Editing a Minibinder Against an Enterococcaceae Acetyltransferase

The starting design was a helical minibinder of 77 residues that rested its third and fourth helices against an Enterococcaceae protein from the acetyltransferase group that includes N-acetylases of ribosomal proteins.

Target sequence: MTVRIEEVSQSTWRTVAALKVSESQRAFIEDNTTSLLEAAYDTSLHWVPLALYKEETIVGFAMVGAYNEQEQSIWLDRLMIDQQWQKLGLGKKFMPLLLDYLFCHWTVEKIYLSAHKENKAIFSFYTAFGFRHTQQTDPENGELIMVYKKTTATEPF

Starting binder sequence: NNIDYKKLYAEYTKGSFDELVEKVDEMSEEELKTELEKSKIFDEAGDMALDDGKHRMAMFFYMQFIKRVNLLKEALQ

Predicted structure:
């Protein structure tokens, strides 16, 4: 199984927009069309929409941006896998790819994300990859904020 | 399964993937398939490290697995 990420383009955006989560997840996950419009119109935050590939098939979407140079922080603002491709362990492969992408493209000390407080399964997933709760909420939507810090110099062994 | 993933991590060198990249065009189909099968150790080590809460080692192993599989499968086409 091969996986890769690629910036969303003219040739891929309709496929990305058509990706769907289950009805129960829809309360927690913004529609991809809305995210693509945010990238197009909120240009000061420099959102980068990303297509997530399994083999030659787009199976998911991520969006990163809102880089803050003074804090050296960036947001992983969106991450979803299409419902047809869930439960296959793809998140365990895309998370390292996304973090590597962020560290390669920006000078980053902190990566922020947020999720709906009732989406408990996603918090377990993020915690397993080193994200920790900040005890803060996003003032615009009330979501709980987590952070990944690059420089825990005492990397455990 | 008896992988000592901590020892694998400690002994791994960055150049191991670079060496594979340099020789992949000269490898036979059988050699490529053998390396593809051997690469599964990194996926298994990633799972073990993740289960132990060693997220940075887990991400390292998953990246080695992803890079090797992508390279070897492209060469097999």
């Amino acid at each position: 199984m091969t996986v890769r990420i690629e910036e969303v383009s003219q040739s891929t955006w309709r496929t990305v927009a058509a990706l769907k989560v289950s009805e129960s997840q829809r309360a927690f996950i913004e529609d991809n069309t809305t995210s693509l419009l945010e990238a197009a119109y909120d240009t000061s935050l420099h959102w980068v929409p990303l297509a997530l590939y399994k083999e030659e098939t787009i199976v998911g979407f991520a969006m990163v941006g809102a880089y803050n140079e003074q804090e050296q922080s960036i947001w992983l603002d969106r991450l979803m896998i299409d419902q047809q491709w869930q439960k296959l362990g793809l998140g365990k492969k895309f998370m390292p790819l996304l973090l590597d992408y962020l560290f390669c493209h920006w000078t980053v000390e902190k990566i922020y994300l947020s999720a709906h407080k009732e989406n408990k399964a996603i918090f377990s997933f993020y915690t397993a990859f080193g994200f920790r709760h900040t005890q803060q909420t996003d003032p615009e939507n009330g979501e709980l904020i987590m952070v990944y810090k690059k420089t825990t110099a005492t990397e455990p062994f | 399964n008896n992988i000592d993933y901590k020892k694998l991590y400690a002994e791994y060198t960055k150049g191991s993937f670079d060496e594979l990249v340099e020789k992949v065009d000269e490898m036979s189909e059988e050699e490529l398939k053998t390396e593809l099968e051997k690469s599964k150790i990194f996926d298994e080590a990633g799972d073990m490290a993740l289960d132990d809460g060693k997220h940075r080692m887990a991400m390292f192993f998953y990246m080695q697995f992803i890079k090797r599989v992508n390279l070897l499968k492209e060469a097999l086409q």

All structures were modelled, and computation rather than experiment decided whether an edit strengthened binding, weakened it or left it alone.

On binder helix 3, Asp43 and Asp47 formed salt bridges with target Lys93 and Lys92, respectively. Helix 4 laid Met59, Tyr62, Met63 and Ile66 across a largely nonpolar target surface that included Val3, Pro96, Leu97, Leu99 and Phe129. At one end of that helix, binder Arg56 reached toward the target's C-terminal tail, while at the other, Asn70 and Lys73 met the target's N-terminal segment.

The first round tried D43S, which gave a far poorer predicted binder than the starting design. Serine is short and neutral and could not reproduce the aspartate's salt bridge with target Lys93. The variant could not be placed reliably on the target, suggesting that this charge pair helped to anchor helix 3. The starting design remained the incumbent, the best design so far and the basis for the next edit.

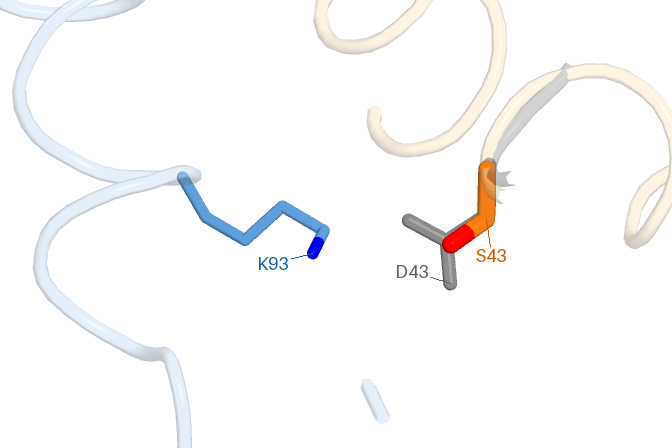
D43S is shown near target Lys93 with the variant laid onto the earlier pose, the old side chain in gray, the new one in orange and the target in blue. Throughout, dashed lines are the polar contacts of just the one model drawn; some don't hold up in repeat predictions, and the text doesn't count them.

Round two, M59E, left predicted binding about the same. Methionine had touched target Pro96, Leu99, Phe129 and Tyr148. Glutamate kept Leu99 and Tyr148 and added a hydrogen bond to the latter, while binder Ile66 lost touch with target Leu97. The new polar bond may have offset the reduced packing, but with no net gain the edit was not kept.

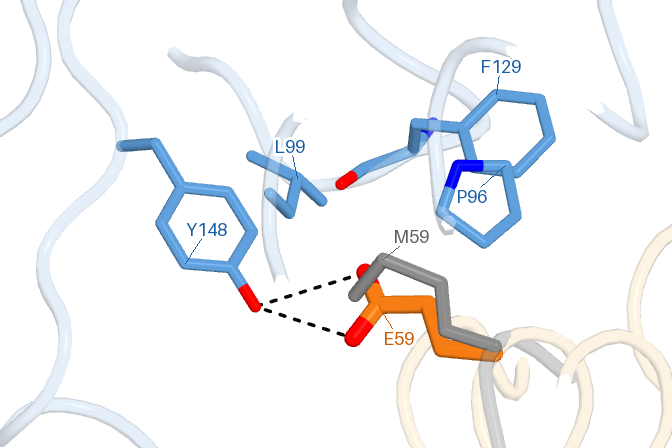
M59E is shown among target Pro96, Leu99, Phe129 and Tyr148.

With N70Y in round three, the design became a much poorer predicted binder. Asparagine had rested against target Thr2 and hydrogen-bonded to the backbone of Val3. No dependable arrangement emerged with tyrosine, whose large ring probably could not fit where a compact amide had met the main chain.

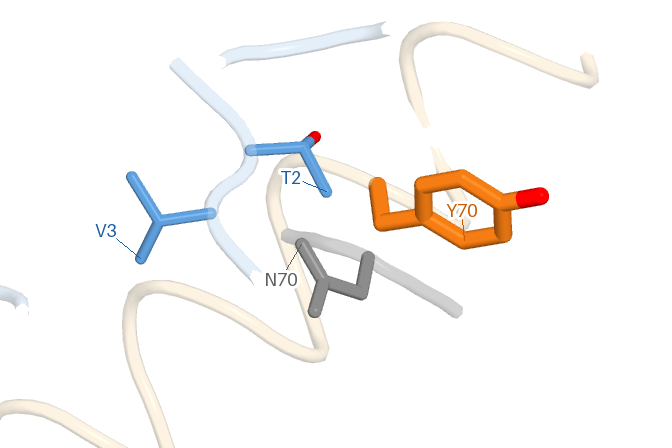
N70Y is shown beside target Thr2 and Val3.

Round four introduced D47V, and the result was a far poorer predicted binder. Valine removed the carboxylate that had paired with target Lys92, and the binder's position became uncertain. The salt bridge, as aspartate made it, seemed to be another anchor for helix 3.

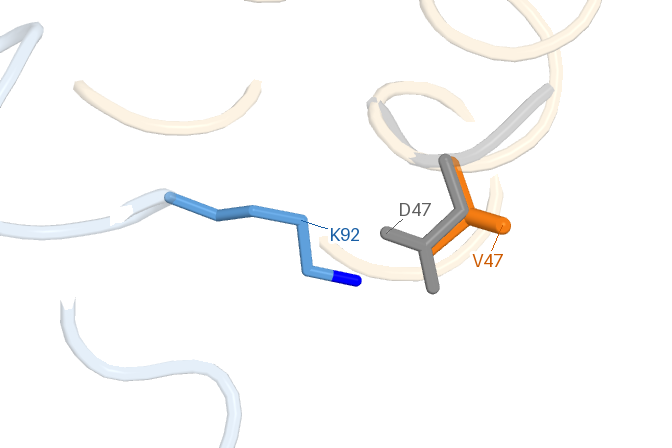
D47V is shown near target Lys92, with the variant laid onto the earlier pose.

In round five, L50Y produced a much poorer predicted binder than the incumbent. Leucine had nestled against target Lys92, Ala128 and Phe129. Tyrosine lost Ala128, and the whole binder shifted. Binder His55 traded target Phe129 and Gly130 for Ala128, and binder Arg56 lost its hydrogen bond to target Tyr148. New contacts, from binder Asp47 to target Lys93 and from binder Ile66 to target Pro96, evidently did not compensate. The ring was probably too bulky for this site.

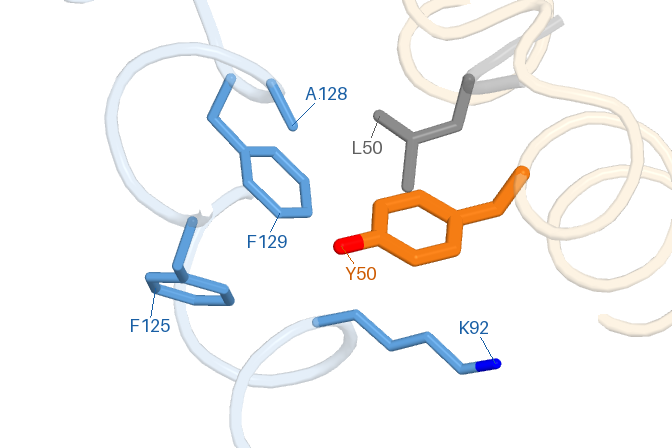
L50Y is shown with target Lys92, Phe125, Ala128 and Phe129.

Round six tested T13S and yielded a better predicted binder. This position lay on binder helix 1, where neither threonine nor serine made lasting contact with the target, so the contacts did not explain the gain. The Ser13 design became the incumbent.

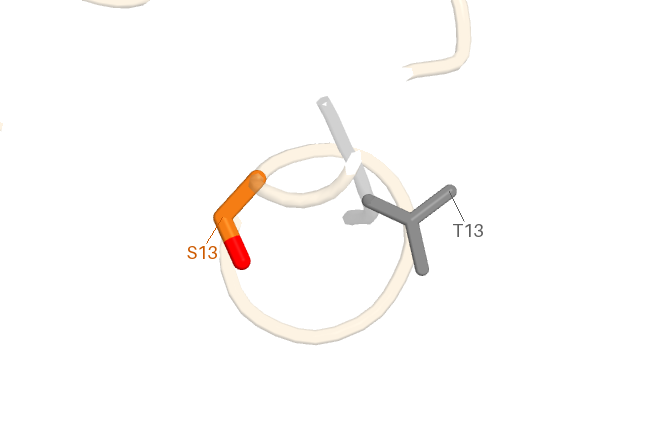
T13S is shown with the old binder laid onto the new pose and no target residue near enough to draw.

R56Y, in round seven, made a better predicted binder than the Ser13 design. In that incumbent's model, binder Arg56 lay against target Ala153 and Glu155 and formed a salt bridge with the glutamate. Tyrosine kept Ala153 and exchanged Glu155 for Phe157. Aromatic packing against the tail may have been worth more than a charge pair competing with water. The edit joined T13S in the new incumbent.

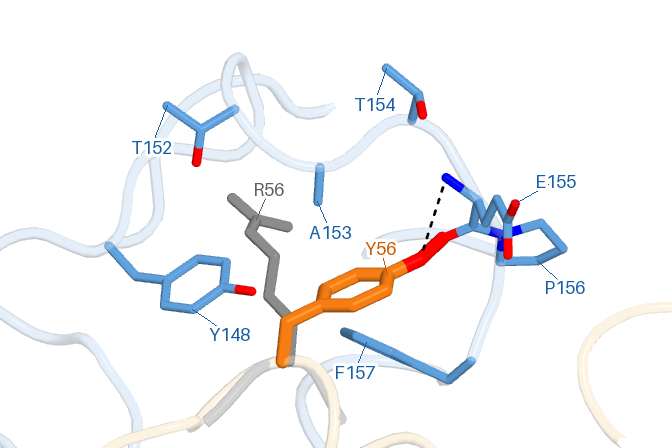
R56Y is shown beside target Tyr148 and the tail from Thr152 to Phe157.

Round eight brought K73M, a poorer predicted binder. In the incumbent, binder Lys73 touched target Thr2 and formed a salt bridge with Glu55. Methionine preserved the Thr2 contact but had no charge to offer the glutamate, and binder Ile66 slipped off target Leu97. The lysine's charge therefore appeared useful as well as its reach.

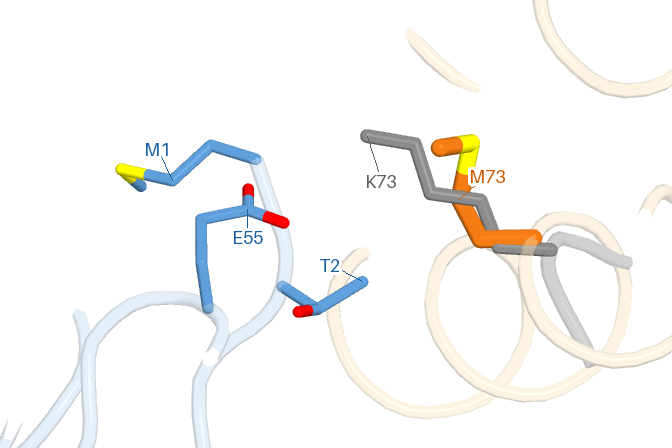
K73M is shown with target Met1, Thr2 and Glu55.

After V21A in round nine, predicted binding was essentially unchanged. Neither side chain at this position on binder helix 2 engaged the target consistently, which fitted the neutral result. The incumbent kept its valine.

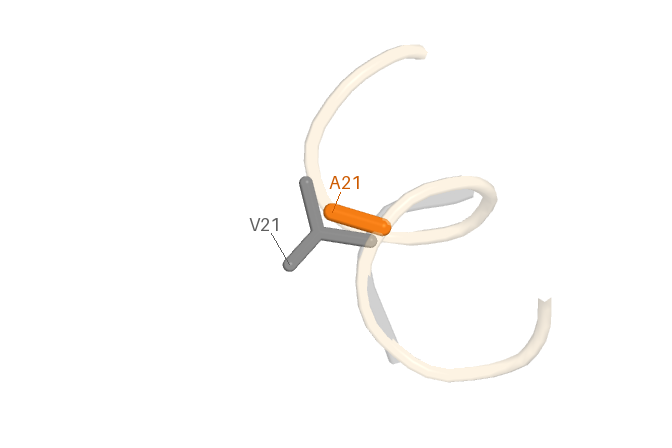
V21A is shown with no target residue close enough to draw.

The tenth round, I66D, gave a far poorer predicted binder. Isoleucine had fitted against target Val3, Lys93 and Leu97, whereas the aspartate variant found no well-defined placement. Despite the nearby lysine, this site seemed to call for nonpolar packing, and burying a carboxylate beside valine and leucine would be costly.

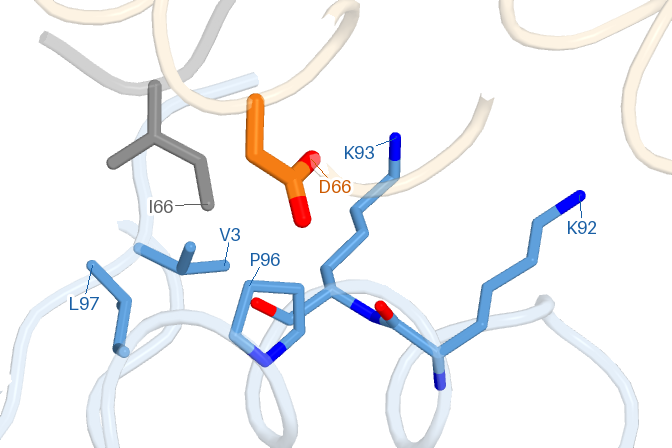
I66D is shown among target Val3, Lys92, Lys93, Pro96 and Leu97.

Y62I followed in round eleven and was a poorer predicted binder. Tyrosine had spanned target Lys92, Lys93, Pro96 and Phe129. Isoleucine held all of these but Lys92, and the contact between binder Ile66 and target Leu97 also disappeared. A smaller, branched side chain apparently could not cover this broad patch as well as the ring.

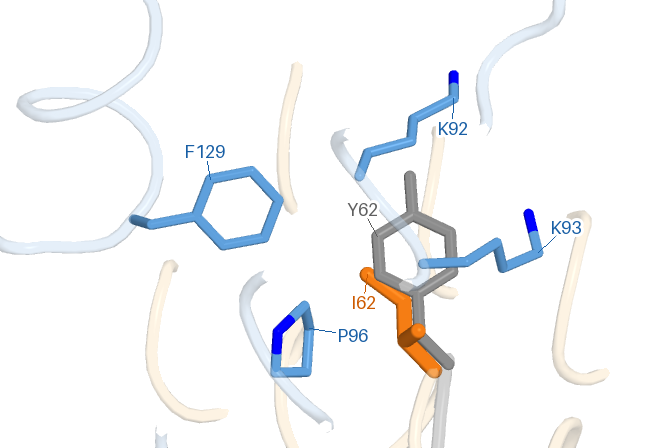
Y62I is shown against target Lys92, Lys93, Pro96 and Phe129.

In round twelve, H55Y made the design a poorer predicted binder. Tyrosine retained the histidine's contacts with target Phe129 and Gly130 and also reached Tyr148. The contacts did not account for the decline, a reminder that touching more of the target need not help.

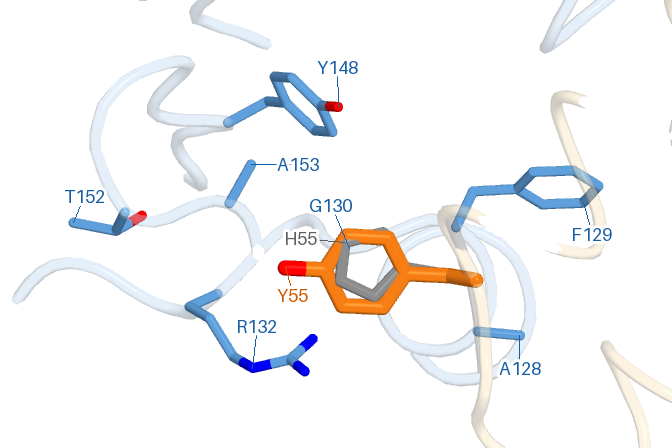
H55Y is shown with nearby target residues, including Phe129, Gly130 and Tyr148.

Round thirteen tried F60M, and the variant was a much poorer predicted binder. Phenylalanine had made no persistent target contact. Methionine touched target Phe157, and binder Tyr56 gained a hydrogen bond to that residue's backbone. These additions left the large loss unexplained, although the phenylalanine may have been supporting the binder's own fold.

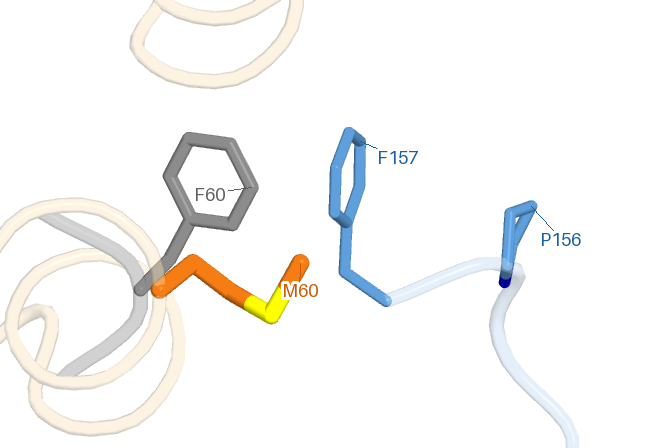
F60M is shown near target Pro156 and Phe157.

With I66Y, round fourteen produced a far poorer predicted binder. The isoleucine's fit against target Val3, Lys93 and Leu97 gave way to a complex that could not be modelled with confidence. Tyrosine offers ample nonpolar surface, so size and shape probably mattered here too.

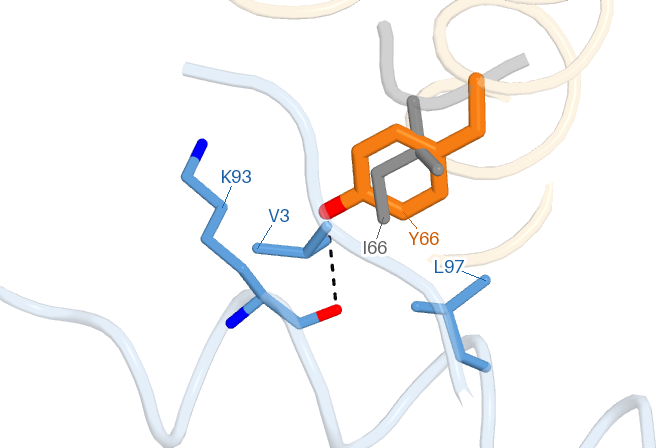
I66Y is shown with target Val3, Lys93 and Leu97.

Round fifteen tested I66S, also a far poorer predicted binder. Small, polar serine presumably left the space beside target Val3, Lys93 and Leu97 unfilled, and again no trustworthy placement emerged. Together, the aspartate, tyrosine and serine variants pointed to a need for a medium-sized aliphatic side chain.

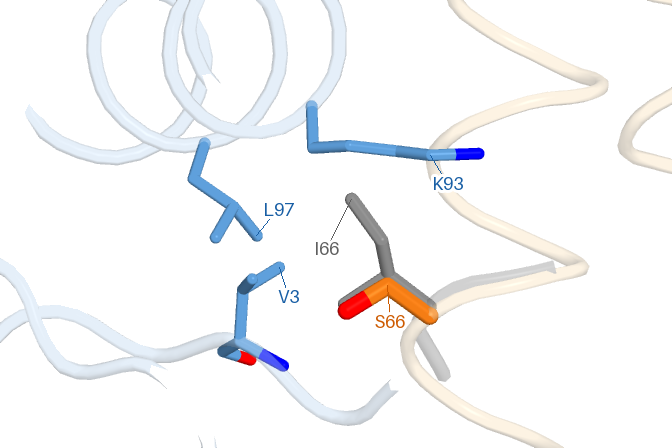
I66S is shown beside target Val3, Lys93 and Leu97.

In round sixteen, D47E gave a much poorer predicted binder. Glutamate preserved the salt bridge to target Lys92 and also lay against that residue, while binder Ile66 lost target Leu97. The same loss had accompanied the neutral M59E edit, so it hardly explained so large a drop. Taken with D47V, the result suggested that this position depended on aspartate's short reach as well as its charge.

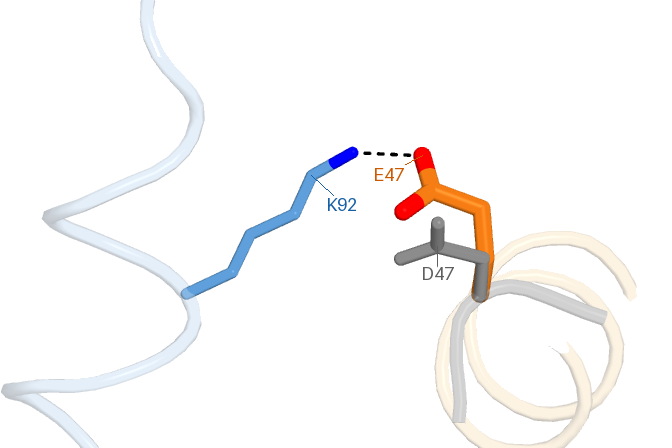
D47E is shown next to target Lys92.

The best design overall carried T13S and R56Y. It was a far better predicted binder than the starting design, and its interface was modelled with confidence.

Final binder sequence: NNIDYKKLYAEYSKGSFDELVEKVDEMSEEELKTELEKSKIFDEAGDMALDDGKHYMAMFFYMQFIKRVNLLKEALQ

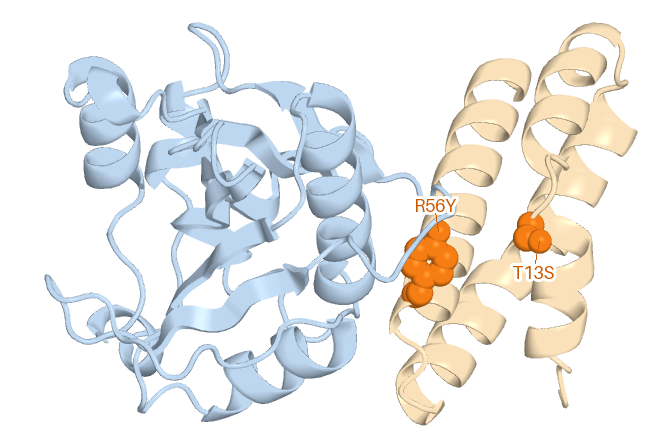
The final complex is shown with the target in pale blue, the binder in pale orange and the side chains changed by T13S and R56Y as orange spheres.

Against this target, the predictions favored a nonpolar core bordered by precisely placed polar groups. On binder helix 3, that meant aspartates at 43 and 47 facing target Lys93 and Lys92, with leucine at 50 beside target Ala128 and Phe129. On helix 4, it meant a broad aromatic ring at 62 and isoleucine at 66. Binder Met63 and Phe65 also lined the interface but went untested, while Met59 tolerated glutamate. Toward the edges, the preferred binder residues were histidine at 55, tyrosine at 56 against the target's tail, asparagine at 70 for the backbone of target Val3, and lysine at 73 for target Glu55. Outside the steady contacts, serine was favored at binder position 13 and phenylalanine at 60.

The predictions argued against removing the binder's charges at 43, 47 or 73, lengthening the acid at 47, or replacing the ring at 60 or 62 with a smaller side chain. They also disfavored tyrosine at 50, 55, 66 or 70, and a small polar or acidic residue at 66.